# Minibinder design against an HxlR family transcriptional regulator

The target is a transcriptional regulator of the HxlR family, and the sequence used here may cover just one domain of the protein.

Target sequence: METTPETDLREDASVEMGLPCAADTLLRKLWGQWKTHVIYVLGERQACRFGVLRRTITGISPKVLTQRLRELEADGLVWREQENTIPPKVTYGLTKTGLAVHAVLKDIEKIEV

Starting minibinder, 74 residues: SRSAFEARLARAIAEILKRVIRSLEERNPDKRERLRSMLDKLEEAEASGDGEDLRRVVVEVFGEIVDFLAEVQQ

In silico complex, binder last:
């Protein structure tokens, strides 16, 4: 029962950030690097700030994160909201379409091979 | 082997994508030809027996599903 064929999956799922296991390598390739990670984080944490995203997604640079968020916004999957405070607060979250994509990715995460 | 593992993973993902596409067909009968095209790509890639080709097609079809959802679900 506890001894599934997870050995191969655990080698692929050694990621420190607590995101999904062995499917992670293929998920990185599905859409290019990082987009699926952004969708995962926003789906699990709801809306969050740029800094939270960057700290949660281990290894992403600010430049790459900015570009991926811009692409996801253009795809209609992520919304962006700016509060005109000092300093300005920028928050990102999933659109309804982004939530549907997140559900598909969660099903993929559950794959056991 | 690592290659065999990745091929099995791609086949498992393809099964999930086919279920998603069939669900979308039921809800969007006016878009059936487009959705059928996505299914056909997956089925053809599975039938080829070429695991590298299946991985590419899975990535392509996933992107097509995302585009479809962005166009119809808002």

The site on the target is mostly helical. One stretch supplies Ala22, Ala23, Leu26, Leu27, Lys29, Leu30 and Trp31, and another supplies Lys96, Thr97, Ala100, Val101, Val104, Leu105, Asp107 and Ile108. Helical Asp75 and the loop residues Leu77, Ile111, Glu112 and Val113 complete it.

All structures and binding outcomes here are computed predictions, not measurements. Each mutant is made from the incumbent, the best design so far, and compared with it. The first incumbent is the starting design, which cannot be placed on the target with confidence.

## 1. I16T/R55Y/F62H

With I16T/R55Y/F62H, the modelled interaction gets weaker. The edits put a small polar side chain on binder helix 1, while helix 3 trades an arginine for tyrosine and a phenylalanine for the more polar histidine. Neither design has a reliable pose, so contacts cannot explain the difference. The starting design remains the incumbent.

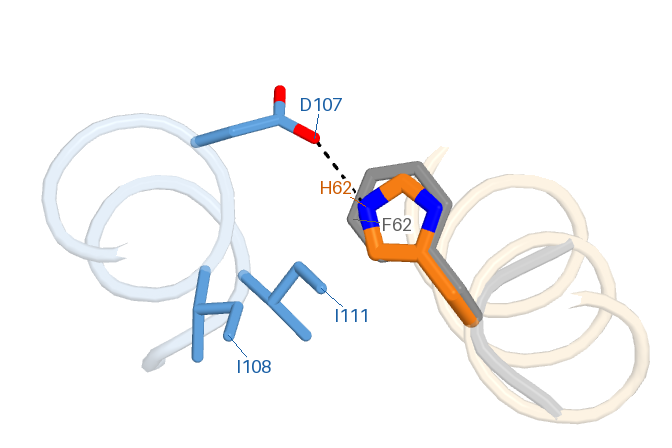
F62H in an overlay near target Asp107, Ile108 and Ile111, with the old side chain gray, the new one orange and target residues blue. Each close-up shows one of several predicted models, with close polar atoms joined by dashes; the description keeps to bonds found in a majority of the models.

## 2. L69F/A70K

L69F/A70K is predicted to boost binding, and both edits are carried forward. The binder now has a defined pose, with Phe69, near the end of helix 3, lying against target Ala100, Val101 and Val104. Its neighbour Lys70 forms a salt bridge with target Asp75. A broad ring plausibly covers those small nonpolar side chains well while the charge pair helps orient the helix, but this mutant does not separate the two effects.

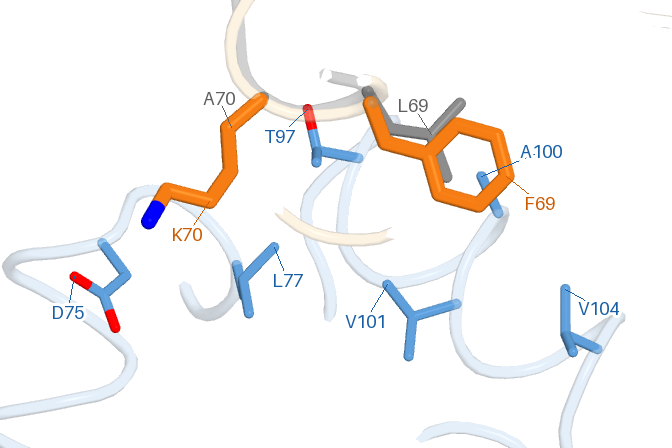
L69F/A70K with target Asp75, Ala100, Val101 and Val104.

## 3. V59A/F62Y

The V59A/F62Y mutant comes out far behind in the prediction and is dropped. On the incumbent's helix 3, Val59 rests on target Lys29 and Leu30, and Phe62 sits among target Leu30, Trp31, Val104 and Leu105. The mutant has no dependable pose. Alanine removes packing surface and tyrosine brings a hydroxyl into oily surroundings, so either edit could be responsible.

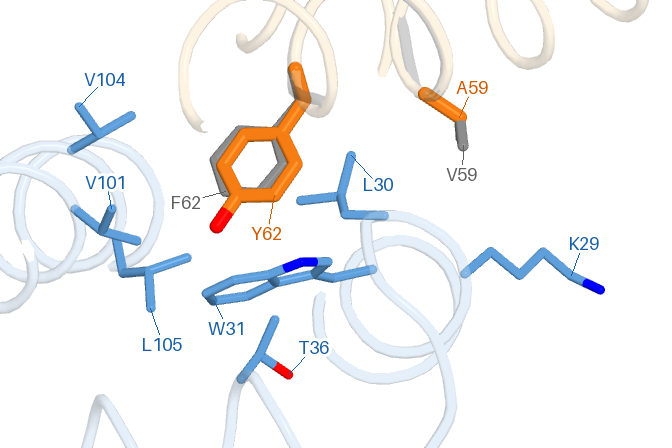
V59A/F62Y in an overlay with target Lys29, Leu30, Trp31, Val104 and Leu105.

## 4. I16V

I16V leaves predicted binding about the same. On binder helix 1, valine meets target Asp107, Ile108 and Ile111 just as isoleucine does. Both side chains are nonpolar and branch next to the backbone, and the extra carbon of isoleucine appears to matter little. The incumbent keeps Ile16.

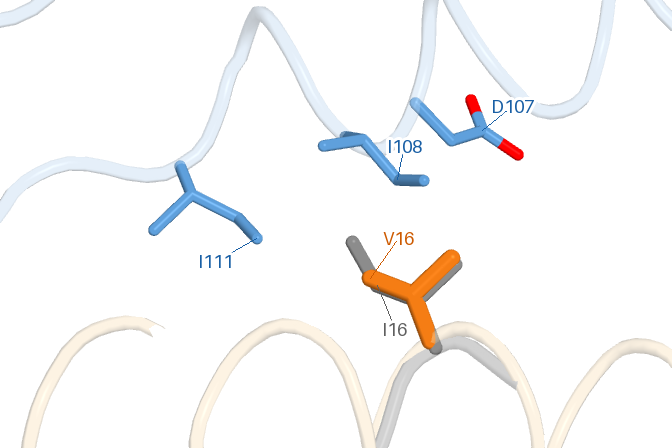
I16V beside target Asp107, Ile108 and Ile111.

## 5. F5H/A12K/I21V

F5H/A12K/I21V, all on binder helix 1, is superior by the score and becomes the incumbent. Binder His5 keeps the phenylalanine's contact with target Val113 but not with Ala22. Binder Lys12 touches target Ile111, as the alanine does, and position 21 has no lasting target contact in either form.

Elsewhere, binder Leu9 moves from target Leu26 to Ala22, binder Val59 gains target Leu26, and binder Phe62 gains target Leu27. Binder Lys70 loses its salt bridge. The benefit may lie in this resettling across the nonpolar surface, and no single edit can be credited.

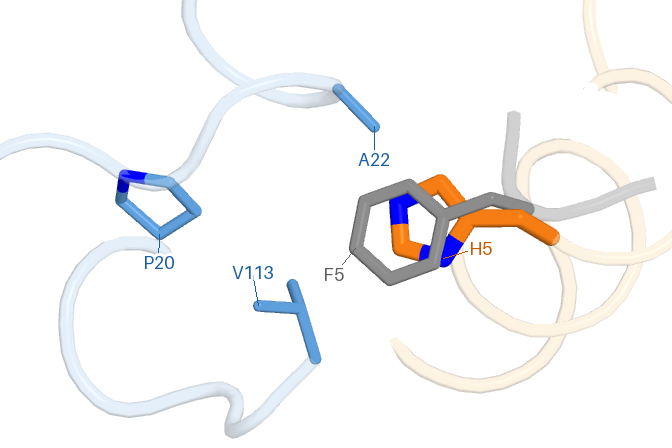
F5H near target Pro20, Ala22 and Val113.

## 6. K70A

The reversion K70A is predicted to diminish binding. Binder Lys70 reaches target Asp75 and Thr97, whereas alanine only grazes Thr97. A new salt bridge from binder Arg19 to target Asp107 does not make up the loss. Lysine seems useful even without a steady salt bridge of its own, perhaps for its reach and its positive charge near an acid, and it stays.

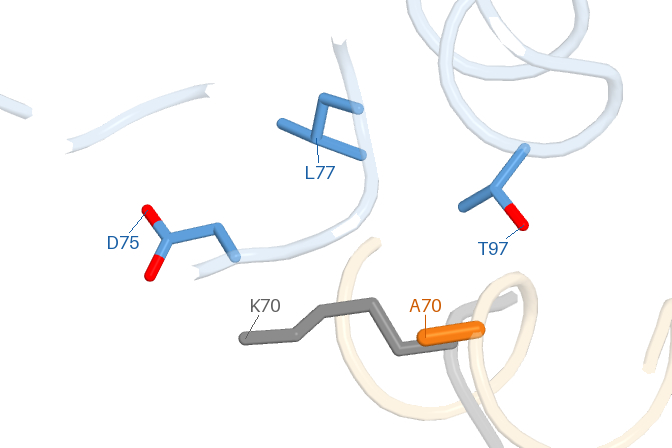
K70A with target Asp75, Leu77 and Thr97.

## 7. L9M/I13R

With L9M/I13R, the modelled interaction gets much weaker, and neither edit is kept. On the incumbent's helix 1, Leu9 contacts target Ala22 and Ile111, and Ile13 lies on target Ile108. The mutant can no longer be placed reliably. Pushing a charged arginine against a nonpolar patch is a likely cause, although the methionine may contribute.

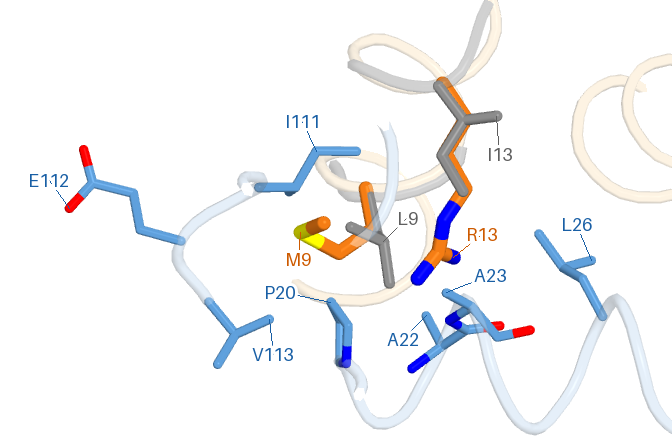
L9M/I13R in an overlay with target Ala22, Ala23, Leu26 and Ile111.

## 8. I13M/V58H/G63S

I13M/V58H/G63S is inferior by the score, so the incumbent stands. Binder Met13 keeps target Ile108 and extends to Leu26 and Leu30. On binder helix 3, the edited positions stay marginal: 58 brushes target Leu30 instead of Leu26, and 63 brushes target Trp31 instead of Leu30.

Meanwhile, binder Arg55 and Val59 lose target Leu26, and binder Leu9 loses target Ile111. Methionine may gain its contacts by displacing those of other binder residues, though the two polar edits could also be at fault.

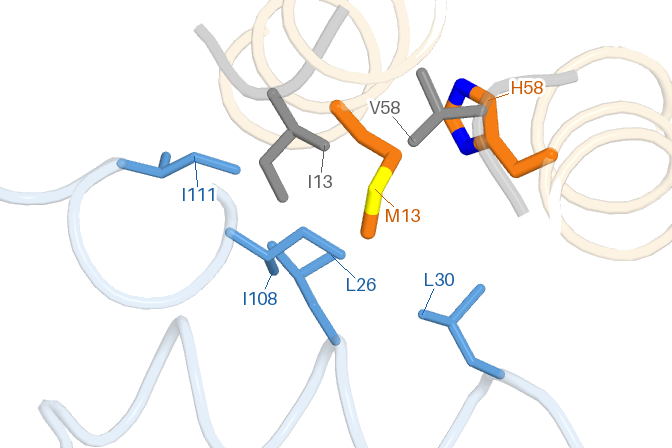
I13M/V58H near target Leu26, Leu30, Ile108 and Ile111.

## 9. K12M

K12M comes out behind in the prediction, and the binder retains Lys12. Both side chains lie against target Ile111, so the contacts do not explain the result. Methionine is similarly long and flexible but neutral, which suggests that a positive charge may help near target Glu112, although no salt bridge is modelled there.

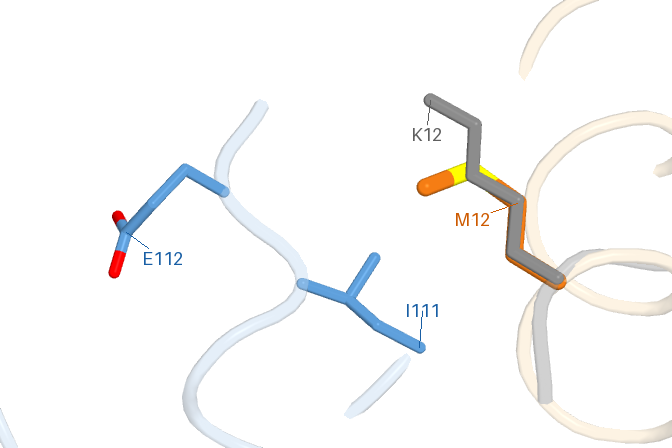
K12M beside target Ile111 and Glu112.

## 10. L9E/I16L/V58H

L9E/I16L/V58H is predicted to diminish binding sharply and is discarded. In the incumbent, Leu9 meets target Ala22 and Ile111, Ile16 meets target Asp107, Ile108 and Ile111, and Val58 only skims target Leu26. No trustworthy pose remains after the edits. Burying a glutamate among nonpolar groups is probably costly, but its effect cannot be separated from the other two changes.

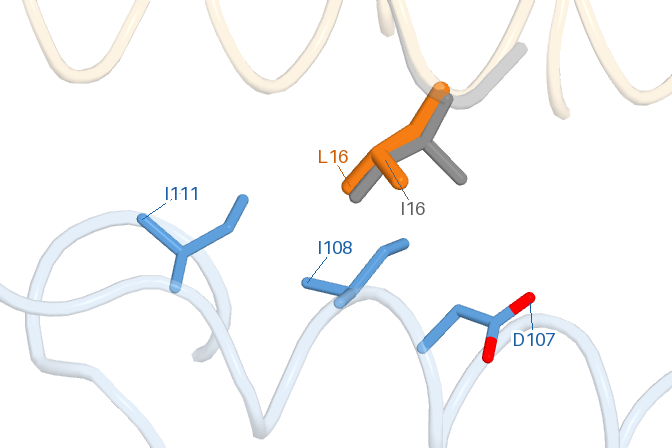
I16L in an overlay with target Asp107, Ile108 and Ile111.

## 11. F62R

F62R is far inferior by the score. Binder Phe62 occupies a hydrophobic pocket lined by target Leu27, Leu30, Trp31, Val104 and Leu105, and with arginine the binder's placement becomes uncertain. These residues offer no acidic partner for a buried positive charge, which likely explains how one edit can cost so much. The incumbent is unchanged.

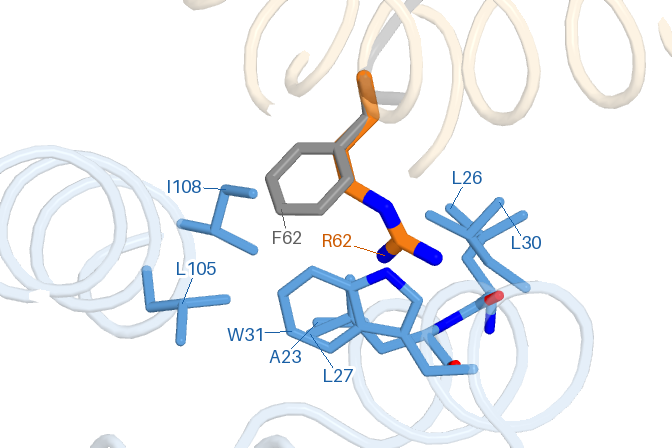
F62R in an overlay with target Leu27, Leu30, Trp31 and Leu105.

## 12. F69H/Q73I

Under F69H/Q73I, the modelled interaction gets weaker. The pose shifts: binder His69 keeps target Ala100 and Val104, exchanges Val101 for Ala103, and hydrogen bonds to Asp107. Binder position 73 moves from target Lys96 and Thr97 to Leu99 and Ala100.

Helix 1 is affected too. Binder Leu9 and Lys12 lose target Ile111 and binder Ile13 loses target Ile108, while binder Arg19 and Val20 take over that patch. The new hydrogen bond apparently does not repay the altered packing, and neither edit is adopted.

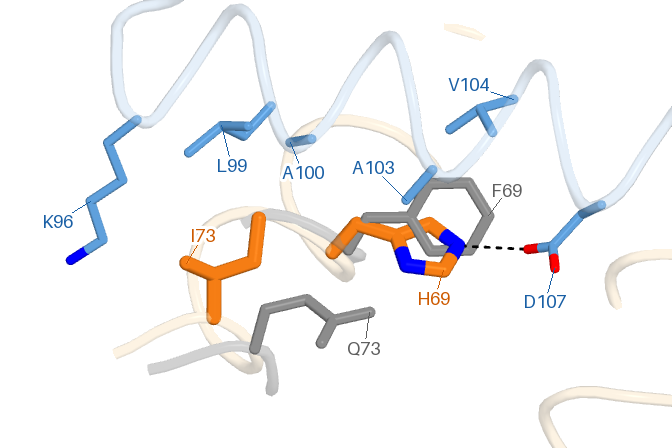
F69H/Q73I in an overlay with target Lys96, Leu99, Ala100, Ala103, Val104 and Asp107.

## 13. Q73N

Q73N comes out ahead in the prediction and is carried forward. At the end of binder helix 3, asparagine preserves the glutamine's contacts with target Lys96 and Thr97 and adds a hydrogen bond to Thr97. Being one carbon shorter, it may present the same amide at a better distance, with less flexibility to lose.

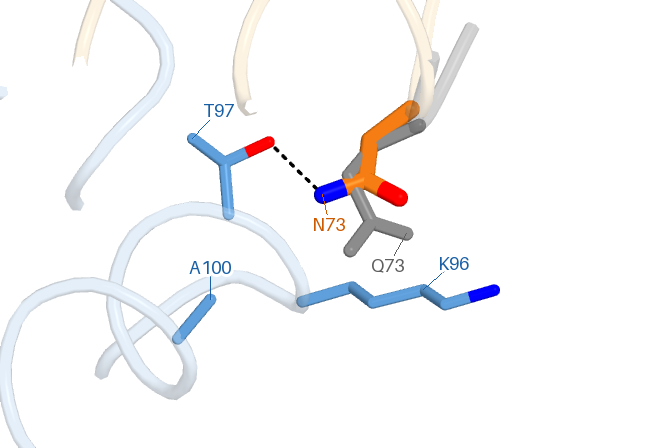
Q73N with target Lys96, Thr97 and Ala100.

## 14. F62V

F62V makes the modelled interaction much weaker. The incumbent's Phe62 now touches target Leu27, Trp31, Val104, Leu105 and Ile108, while the valine mutant finds no convincing pose. Nonpolar character alone therefore seems insufficient, and the side chain probably needs enough bulk to span both helical stretches of the site. The binder keeps Phe62.

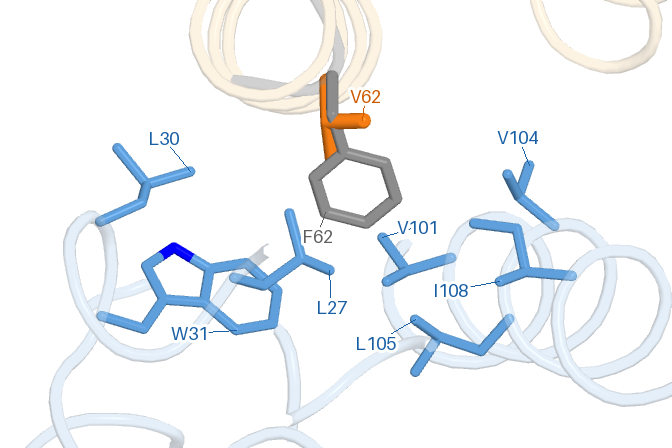
F62V in an overlay with target Leu27, Trp31, Val104, Leu105 and Ile108.

## 15. L9A

L9A is predicted to diminish binding and is not kept. Binder Leu9 reaches target Ala22, Leu26 and Ile111, whereas alanine meets Ala22 and Val113. Binder Ile13 moves from target Leu26 to Ala23, and binder His5 loses target Val113. A lone methyl group may leave this part of the interface underfilled.

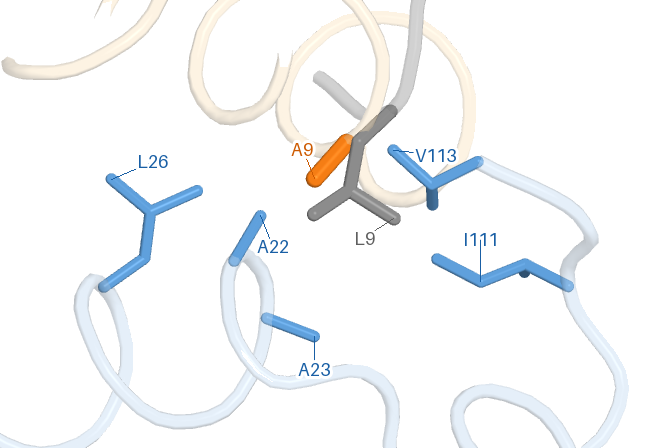
L9A among target Ala22, Ala23, Leu26, Ile111 and Val113.

## 16. L9V

With L9V, the modelled interaction gets stronger, making this mutant the incumbent. Binder Val9 rests on target Ala22 and Ala23, giving up Leu26 and Ile111. Binder Ile13 again moves from target Leu26 to Ala23, and binder Val59 gains target Lys29. Binder Val20 and Phe62 lose target Val104 and Trp31, respectively.

Unlike alanine, valine leaves binder His5 on target Val113. Its intermediate size may let helix 1 seat more snugly than leucine does while filling space that alanine cannot.

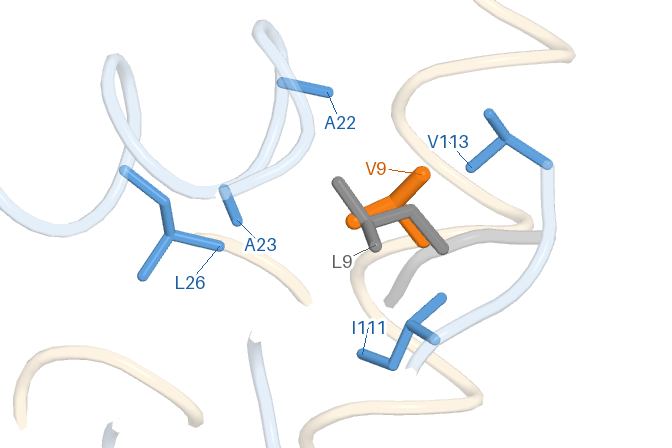
L9V among target Ala22, Ala23, Leu26, Ile111 and Val113.

## 17. I16N

I16N falls far behind in the prediction, so the binder keeps Ile16. The isoleucine fits against target Asp107, Ile108 and Ile111. With asparagine the binder adopts a different pose, in which this residue only skims target Ala100, Ala103 and Val104. Since the smaller valine is tolerated here, polarity is a likelier cause than size.

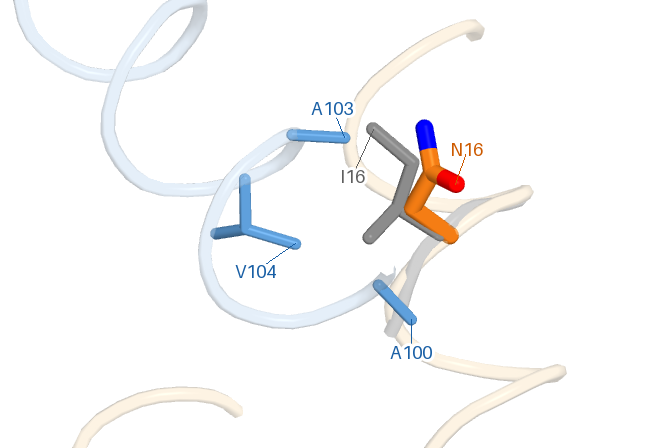
I16N in an overlay with target Ala100, Ala103 and Val104.

## 18. K12L

K12L proves greatly inferior by the score, and the incumbent stays. Binder Lys12 lies along target Ile111, while leucine makes only a glancing contact with target Glu112. Binder Val20 regains target Val104 and binder Phe62 gains target Trp31 and Leu105, without offsetting the loss. Like methionine, leucine lacks the charge, and its shorter, branched shape may account for the larger penalty.

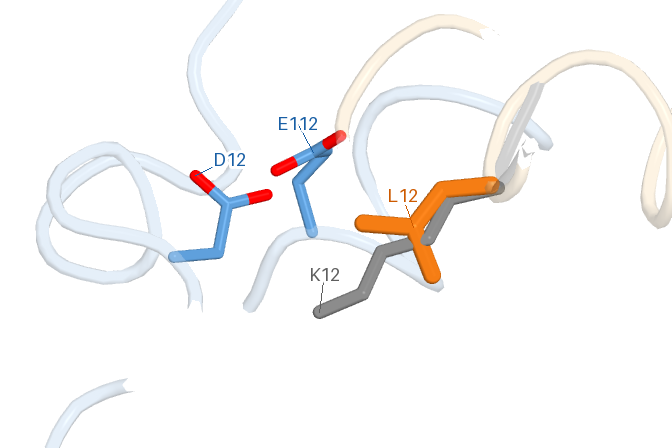
K12L in an overlay with target Asp12 and Glu112.

## The best design

Mutant 16 is the best design overall and comes out far ahead of the start in the prediction. It carries F5H/L9V/A12K/I21V/L69F/A70K/Q73N.

Final sequence: SRSAHEARVARKIAEILKRVVRSLEERNPDKRERLRSMLDKLEEAEASGDGEDLRRVVVEVFGEIVDFFKEVNQ

Its interface is modelled with confidence and uses binder helices 1 and 3. In this model, binder Phe69 makes a backbone hydrogen bond to target Thr97, and binder Lys70 hydrogen bonds to the backbone of target Asp75. Binder Asn73 rests on target Lys96 without the hydrogen bond seen in mutant 13, so that bond is an uncertain explanation for its benefit.

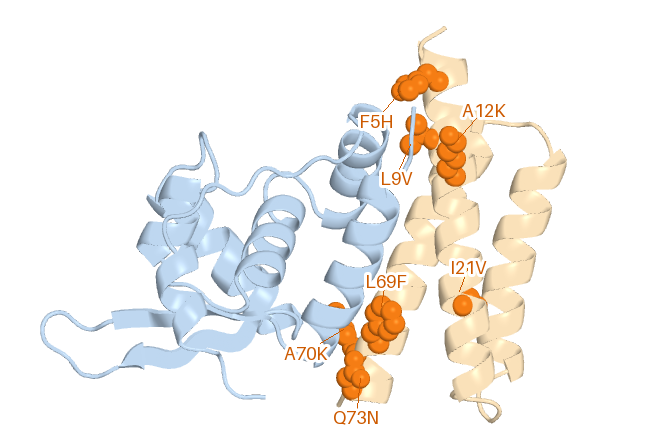
The whole final complex, with the target pale blue, the binder pale orange and side chains that differ from the start as orange spheres.

## What this target wants from a binder

The predictions favor a nonpolar face built around two aromatic rings on helix 3. Binder Phe62 spans target Leu27, Leu30, Val104 and Ile108, and binder Phe69 covers target Ala100, Val101 and Val104, although support for Phe69 comes only from paired edits. Binder Arg55, Val59 and Val66 add packing around them.

On helix 1, they favor branched nonpolar side chains of fitting size: valine at 9 against target Ala22 and Ala23, isoleucine at 13 against target Ala23 and Ile108, and isoleucine or valine at 16 against target Ile108 and Ile111. Position 13 is never tested alone. At the margins, they favor lysine at binder positions 12 and 70, each near a target acid, and asparagine at 73.

The edits to avoid, by these predictions, are those that put charged or polar groups into the nonpolar centre, shrink binder position 62 to valine or position 9 to alanine, or replace either lysine with a nonpolar residue.